# Shaping a minibinder against the helices of BdlA

Our target comes from BdlA, a biofilm dispersion protein of Gammaproteobacteria: MDNKRRDLEAAFSALDRSMAIIEFTGDGHILNANENFLATVGYSLQDVVGKHHRIFCFDQFYEENPNFWSQIGSGHFFTGQYERKHASGKTIWLEASYNPVFDDTGKVVKVIKFASDITSKIELNHKVMRAAEMSFSTAEETAQIAKNGAELLTTSVQMSNIILQHVSETSGNIEQLNAESKNIENIVSTINDIAEQTNLLALNAAIEAARAGDQGRGFAVVADEVRKLASRTSTSTDEIKEVVRKNRKLTSDVTLKMDSVKERAMASNDQLNAVSSVMNEILQGAEDVSRTVSSLL

And here is the 81-residue minibinder we start from: MSEEEAIEIVGRANYYKYLLKYLFAVANGEDIEEVLERVDEDEEEVLEEVEEEFKDADEDVFRKVRERLERLFEKIRRLNS

Modelled complex:
Amino acid sequence: MDNKRRDLEAAFSALDRSMAIIEFTGDGHILNANENFLATVGYSLQDVVGKHHRIFCFDQFYEENPNFWSQIGSGHFFTGQYERKHASGKTIWLEASYNPVFDDTGKVVKVIKFASDITSKIELNHKVMRAAEMSFSTAEETAQIAKNGAELLTTSVQMSNIILQHVSETSGNIEQLNAESKNIENIVSTINDIAEQTNLLALNAAIEAARAGDQGRGFAVVADEVRKLASRTSTSTDEIKEVVRKNRKLTSDVTLKMDSVKERAMASNDQLNAVSSVMNEILQGAEDVSRTVSSLL
Amino acid sequence: MSEEEAIEIVGRANYYKYLLKYLFAVANGEDIEEVLERVDEDEEEVLEEVEEEFKDADEDVFRKVRERLERLFEKIRRLNS
């Protein structure tokens, strides 16, 4: 027996142990299949011998490849990844080559198919693709919303700074009003002192007019009228004092409210800056996810 | 892309999506306790979705991804407390 023939038989036996192998006629009828192939497709040998290759296929394969066997029968070989139908009806994927075997005249006498089951690899790739598409879409949407949010936060910080500026200006105006009210209070106090002094002078004049008897009647009338005028002046200054006190209370109350507004605006500004920092982190993170997905696809 | 890489990317994409969702909820003055209840519900939903999508994955790989997602949602809880 030729040593080259034994070497070829040993090499084929090694492939027979490790690969799914099936043989066809030139027109696609099954001649033989090894145990690996039968286990992969879920048939017994007696179930497949004499049947056509189409028992392993969905109808779409032959609709898209109507000349498949005529091309193989003419000597063309095929390699590829093929969607196939298990005996249970489930989808499997085979990475396979269809290899025509020629006789001495160049005629195809049979076709040998070598196949590997890549179903798990194909299913994993589909899961990975779906995950990537979902993640990319989610990240793009998240980035856009975060970008729009960051722009709104910039505007909100500007508005907060305007509020702080107006609070400062209003507080300054209130301090000025308070200073003017104090000046008015001092002026009114001086007028009141003048009215009291005038009242005492007129009282003394009225007393001396009374001591003069009939000779002092004209002076007494004038003295009493001056006393009345001084009393009216004092009453009017008391009314003004009360108005000024009310004004100073109002300005004090506004000052307290402005301090409260200032503190609230500063706290709001701190919150807006903290939110802006998180928003920019979200934007960068979502953009990083989008880039990572693109680089892995 | 490996199955581990895909699960990590899904986790990060969901982290930023939900972080943004809760940032808006708190900014709009929603009750923090109700927001945290929503975080718990959303975390469970995300973990169920990942489990169903990758149910044939290696058990050790899936456990590690689950732990990573739980840590990310815990970061969200800390930001809202």
């Amino acid at each position: 027996m030729d040593n080259k023939r034994r070497d070829l038989e040993a090499a084929f036996s090694a492939l027979d142990r490790s690969m799914a192998i099936i043989e066809f006629t030139g027109d696609g009828h099954i001649l033989n299949a090894n145990e690996n192939f039968l286990a992969t497709v879920g048939y017994s040998l007696q179930d497949v011998v004499g049947k056509h290759h189409r028992i392993f296929c969905f109808d779409q394969f032959y609709e898209e490849n109507p000349n498949f066997w005529s091309q193989i029968g003419s000597g063309h070989f095929f390699t590829g990844q093929y969607e196939r139908k298990h005996a249970s009806g489930k989808t499997i994927w085979l990475e396979a080559s269809y290899n025509p075997v020629f006789d001495d005249t160049g005629k195809v006498v049979k076709v040998i198919k070598f196949a590997s089951d890549i179903t798990s690899k194909i299913e994993l790739n589909h899961k990975v693709m779906r995950a990537a598409e979902m993640s990319f879409s989610t990240a793009e949407e998240t980035a856009q919303i975060a970008k729009n949010g960051a722009e709104l936060l910039t505007t909100s910080v500007q508005m907060s700074n305007i509020i702080l500026q107006h609070v400062s200006e209003t507080s300054g105006n209130i301090e000025q009003l308070n200073a003017e009210s104090k000046n008015i209070e001092n002026i009114v106090s001086t007028i009141n002192d003048i009215a009291e002094q005038t009242n005492l002078l007129a009282l003394n004049a009225a007393i001396e007019a009374a001591r003069a008897g009939d000779q002092g009647r004209g002076f007494a009338v004038v003295a009493d009228e001056v006393r009345k005028l001084a009393s009216r002046t004092s009453t009017s200054t008391d009314e003004i004092k009360e108005v000024v006190r009310k004004n100073r209370k109002l300005t004090s109350d506004v000052t307290l409210k402005m301090d409260s507004v200032k503190e609230r605006a500063m706290a709001s500004n701190d919150q807006l800056n903290a939110v802006s920092s998180v928003m920019n982190e979200i934007l960068q993170g979502a953009e990083d996810v989008s880039r990572t997905v693109s680089s892995l696809l | 892309m490996s199955e581990e890489e895909a699960i990590e990317i899904v986790g990060r994409a969901n982290y930023y999506k939900y972080l943004l969702k809760y940032l808006f909820a708190v900014a709009n003055g929603e009750d923090i306790e109700e927001v945290l209840e929503r975080v718990d519900e959303d975390e469970e939903e995300v973990l169920e979705e990942v489990e169903e999508e990758f149910k044939d994955a290696d058990e050790d790989v899936f456990r590690k991804v689950r732990e990573r997602l739980e840590r990310l949602f815990e970061k969200i809880r800390r930001l809202n407390s």

The site is a long, largely nonpolar helical surface. The binder's first helix lies along it, from target Val128 and Leu296 at one end, past Ile282, to Val275 at the other. Its third helix adds salt bridges to target Lys127 and Arg130.

As we go, residues numbered up to 81 are the binder's, and those above 100 are the target's. Every structure and every effect on binding is computed, not measured.

## Along the first helix

Trial 1 swaps Ile9 to Val, Gly29 to Asn, Asp56 to Glu and Glu70 to Lys. The modelled interaction gets weaker. Ile9 rests against target Thr292 and Val293, while the shorter valine keeps only Val293. Position 56 loses its salt bridge to Lys127, although Arg12 gains one with Asp288. Positions 29 and 70 make no lasting contact, so the losses at 9 and 56 are the likelier causes.

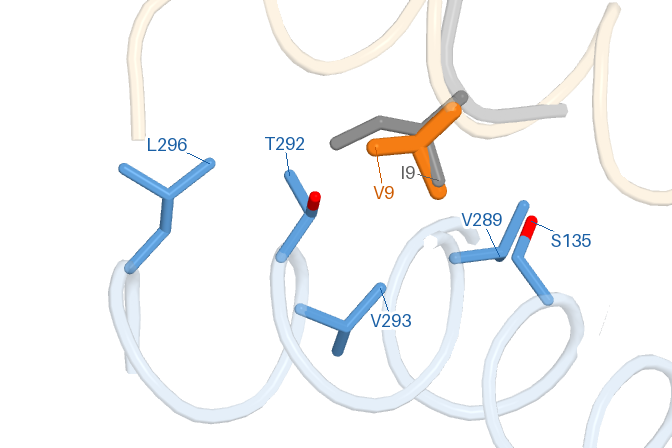
Ile9 to Val, with the old side chain gray, the new one orange, and target residues including Thr292 and Val293 blue. In every panel, a dashed line is a polar contact in that particular model; the description keeps to bonds found in a majority of the models.

Trial 2 returns to the start and changes Leu20 to Val, Glu53 to His and Phe54 to Tyr. It is predicted to bind far more weakly. Leu20 sits mid-interface among target Thr142, Ile145, Met279 and Ile282, where valine may be too short. Histidine also removes the charge that pairs with Arg130, while Phe54 only grazes the target. The variant has no reliable pose, so these explanations are inferences.

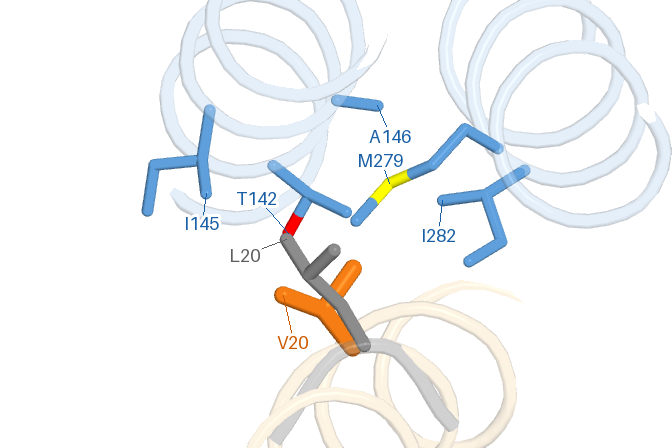
Leu20 to Val, among target Thr142, Ile145, Met279 and Ile282.

In trial 3 we have Val10 to His, Tyr16 to Lys, Lys17 to His and Leu20 to Ile, and the design underperforms badly in silico. No dependable pose emerges, so consider the old contacts. Tyr16 covers target Ile282, Gly285 and Val289. Glycine leaves room for a flat ring, and a charged lysine is probably a poor substitute, though the other swaps may share the blame.

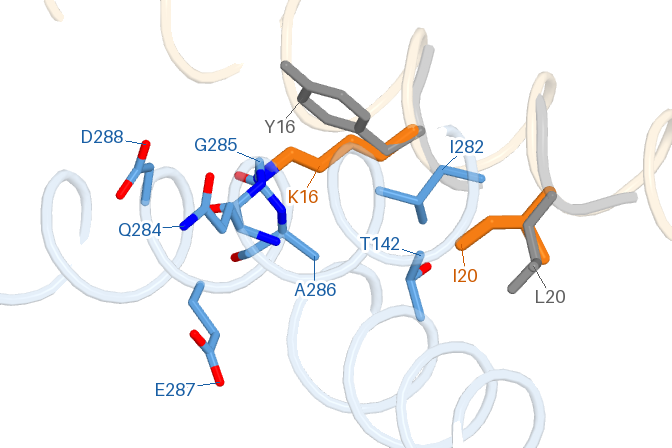
Leu20 to Ile and Tyr16 to Lys, laid onto the earlier pose near target Thr142, Ile282 and Gly285.

Trial 4 takes Lys17 to Gly, Phe24 to Leu and Glu53 to Ala. The predicted effect is strongly negative, and the binder's placement becomes uncertain. In the running best, Lys17 leans on target Thr138, Phe24 covers Ile145 and Met279, and Glu53 pairs with Arg130. Each swap shrinks a contacting side chain, and glycine may also loosen the helix.

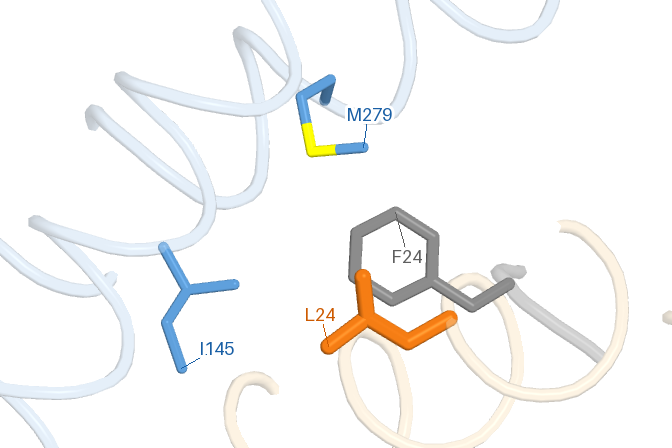
Phe24 to Leu, beside target Ile145 and Met279.

Trial 5 brings Ile9 to Leu, Gly11 to Ala, Ala27 to Leu and Asn80 to Gln. This design is predicted to bind more tightly and becomes the running best, with all four swaps carried forward. Leu9 keeps target Thr292 and Val293 and adds Val289. Leu27 reaches Val275, where alanine had no lasting contact. Positions 11 and 80 make no steady contact, though alanine may stabilize the helix. Extra nonpolar packing is a plausible explanation, but no swap is tested alone.

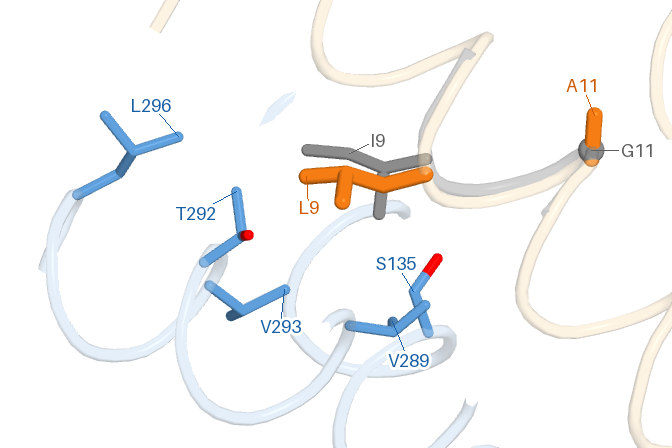
Ile9 to Leu and Gly11 to Ala, with target Val289, Thr292 and Val293.

## The first helix and its ends

Trial 6 changes Ala6 to Gln, Tyr16 to Trp and Leu27 to Val. The modelled interaction gets much weaker, leaving no trustworthy pose. Ala6 fits against target Val128, and Tyr16 against Ile282 and Gly285, so larger side chains may crowd both places. Meanwhile, valine at 27 may fall short of Val275.

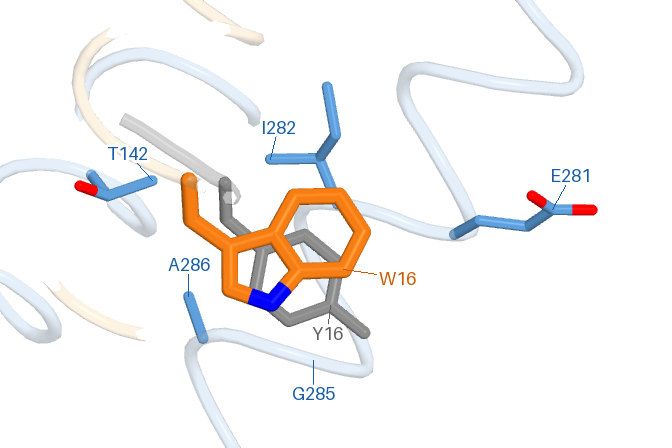
Tyr16 to Trp, near target Ile282, Gly285 and Ala286.

Trial 7 combines Met1 to Tyr, Val10 to Trp, Leu19 to Met and Phe24 to Met, and is expected to reduce affinity sharply. At the binder's tip, Tyr1 keeps target Leu296 and trades Ala132 for Val128. Trp10 makes a backbone hydrogen bond to Ser135 in place of valine's packing against Ala131. Met19 keeps Ile282 but loses Val278, and Met24 gives up Ile145 and only brushes Met279. Leu27 gains Leu153, yet Leu9 loses Val289 and Val293. This suggests a poorer fit along much of the helix.

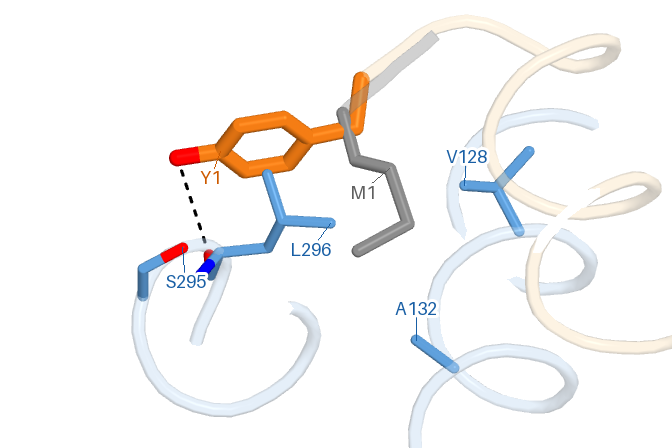
Met1 to Tyr, with target Val128, Ala132 and Leu296.

For trial 8, the swaps are Leu9 to Asn, Ala13 to Tyr and Asp56 to Tyr. The predicted effect is large and negative, and the binder cannot be placed with confidence. Asparagine brings a polar amide to the patch around target Val289 and Val293. Tyrosine may not fit where Ala13 meets Ser135, and at 56 it removes the charge that pairs with Lys127.

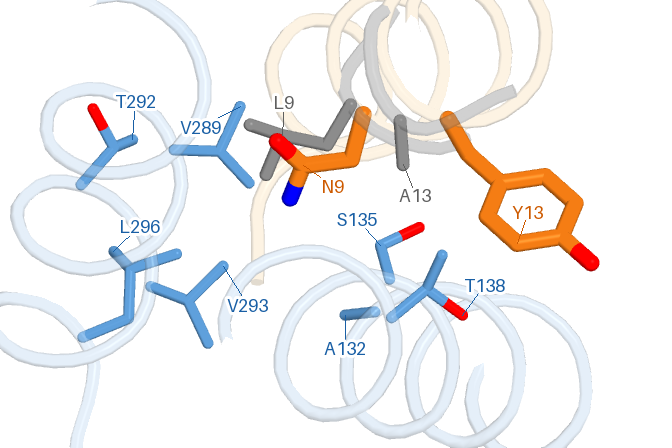
Leu9 to Asn and Ala13 to Tyr, near target Ser135, Val289 and Val293.

Trial 9, with Leu9 to Arg, Lys17 to Gly and Leu27 to Phe, is predicted to bind much more weakly. Without a credible pose, we again reason from the running best. Arginine puts a charge beside those same target valines, glycine removes the side chain resting on Thr138, and phenylalanine may be awkward against Val275.

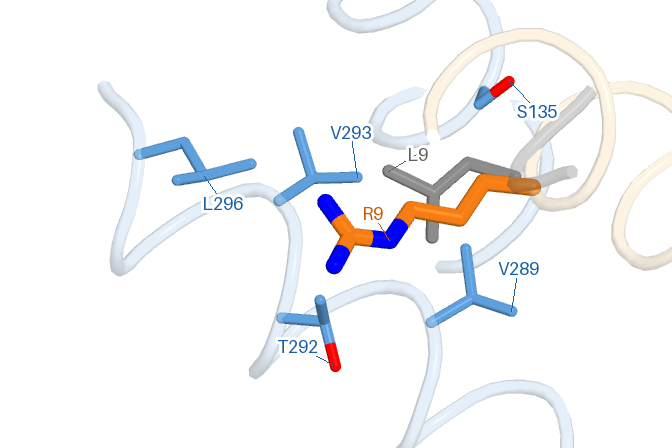
Leu9 to Arg, facing target Val289, Thr292 and Val293.

## The third helix and the rim

Trial 10 stays within the third helix: Phe54 to Tyr, Asp58 to Trp and Ile76 to Val. It outperforms the running best in silico, and we carry all three forward. Val76 now lies against target Gln271. But Tyr54 only skims Ala131, where phenylalanine packed against it and Val128, and position 58 has no steady partner before or after.

Elsewhere, Val26 gains a backbone hydrogen bond to Gln271, Leu27 reaches Leu153, and Glu51 pairs with Lys127. Leu9 lets go of Val289, and Glu53 of Arg130. The binder may be settling differently, but the contacts don't identify the swap responsible.

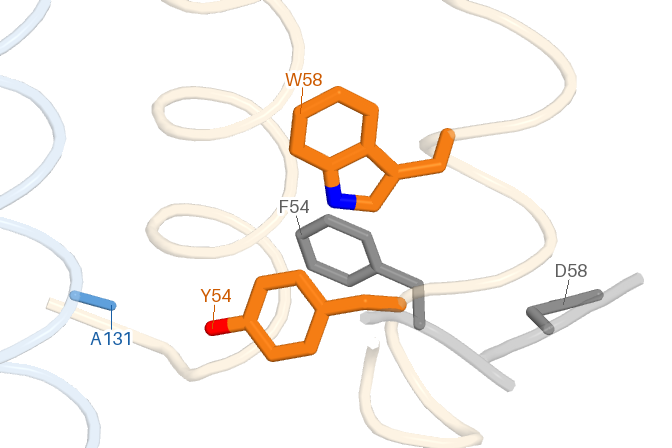
Phe54 to Tyr and Asp58 to Trp with target Ala131, the old binder laid onto the new pose.

Trial 11 swaps Glu3 to Lys, Ala25 to Glu and Lys75 to Val. Predicted binding is about the same, so the running best stands. Lys3 keeps target Leu124 but loses Val128, position 75 loses a faint touch on Ala274, and position 25 still has no steady partner. Val26's hydrogen bond to Gln271 also disappears, suggesting that these peripheral contacts are dispensable.

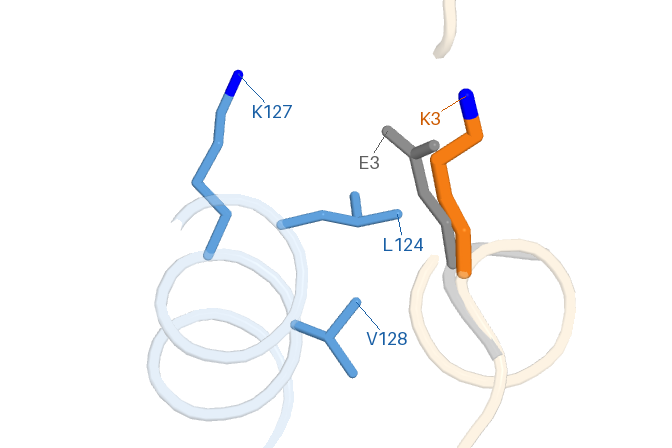
Glu3 to Lys, beside target Leu124, Lys127 and Val128.

## The central face and its flanks

In trial 12, Ala13 to Pro comes with Phe24 to Ile and Gln80 to Met. The modelled interaction gets far weaker, with no convincing pose. Ala13 nestles against target Ser135 and Thr138, and proline, lacking a backbone amide hydrogen, probably disrupts the helix there. Isoleucine may also cover Ile145 and Met279 less well than the ring does. Gln80 had only glancing contact with Ala267 and Gln271.

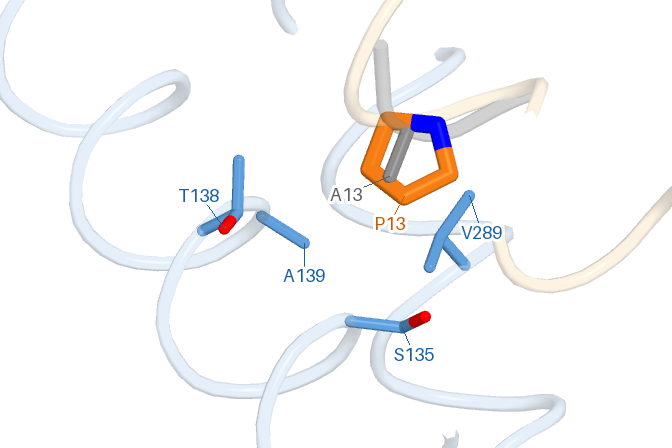
Ala13 to Pro, near target Ser135, Thr138 and Ala139.

Trial 13 makes Asn14 to Gly, Glu51 to Asp, Glu70 to Lys and Val76 to Ile. The predicted effect is roughly neutral, and none is kept. Asp51, in a loop, preserves the salt bridge to target Lys127. Position 14 loses just a light touch on Thr138, and position 70 remains without a partner. Isoleucine meets Gln271 as valine does, which argues against valine alone explaining trial 10.

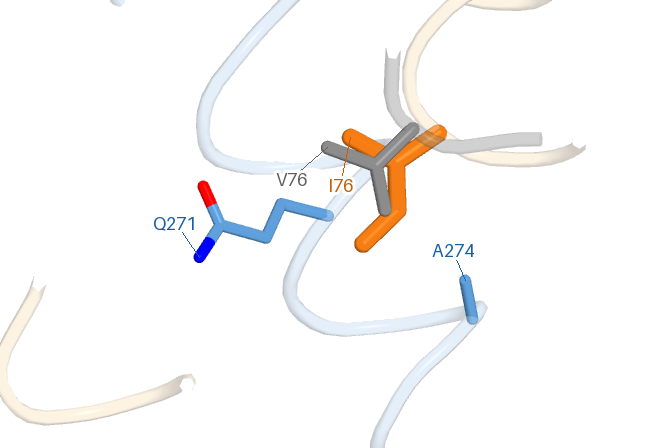
Val76 to Ile, with target Gln271 and Ala274.

Trial 14 changes Leu9 to Phe, Asn14 to Leu, Leu19 to Trp and Leu20 to Tyr. Together they are expected to reduce affinity greatly. Leu20 is enclosed by target Thr142, Ile145, Ala146, Met279 and Ile282, while Leu19 meets Val278 and Ile282, and Leu9 meets Thr292 and Val293. Aromatic rings probably overfill these places, though the pose is too uncertain to tell.

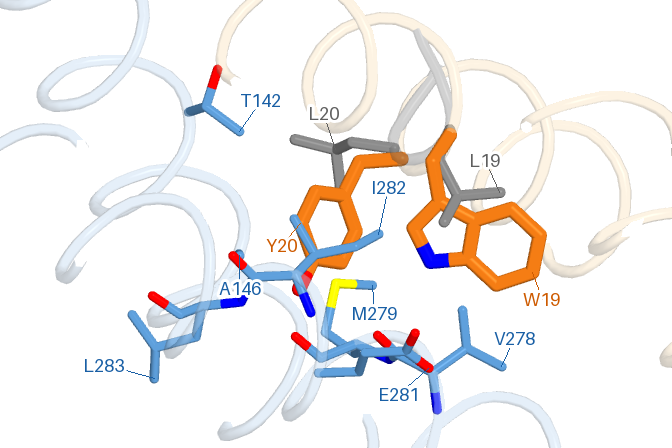
Leu20 to Tyr and Leu19 to Trp, laid onto the earlier pose near target Thr142, Val278, Met279 and Ile282.

## The whole interface

The overall best is the design from trial 10, which also carries the swaps of trial 5. It is predicted to bind far more tightly than the start, with a confidently modelled interface.

Here is its sequence: MSEEEAIELVARANYYKYLLKYLFAVLNGEDIEEVLERVDEDEEEVLEEVEEEYKDAWEDVFRKVRERLERLFEKVRRLQS

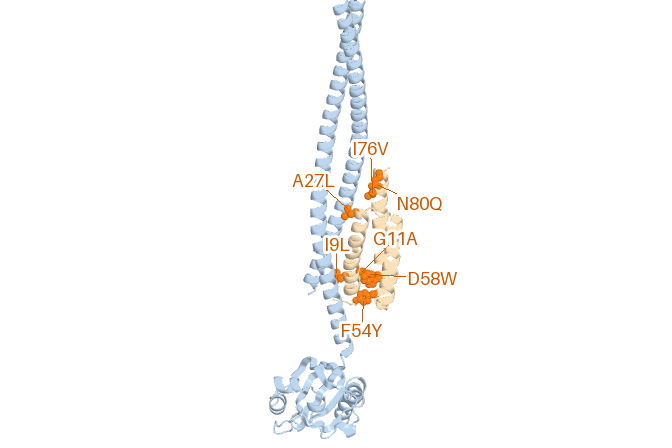
The final complex, with the target pale blue, the binder pale orange, and side chains that differ from the start as orange spheres.

So what does this target want? Since the swaps always come in groups, advice on any single position is an inference. The predictions favor an unbroken first helix with a closely fitted nonpolar face. Leucines at 19, 20 and 23 cover the region around target Val278, Met279 and Ile282, flanked by Tyr16 over Gly285 and Phe24 on Ile145. Leucines at 9 and 27 extend that face, small alanines suit 6 and 13, and Lys17 lies against Thr138.

At the rim, the favored design offers acidic side chains at 51 and 53 to target Lys127, and Arg68 to Glu281. Leu72, Leu79 and either valine or isoleucine at 76 add packing from the third helix.

The predictions tolerate some change at that rim. On the first helix's contact face, they favor avoiding polar or charged side chains at 9, proline at 13, glycine at 17, replacements for Tyr16 or Phe24, and a smaller, beta-branched or aromatic side chain in place of Leu20.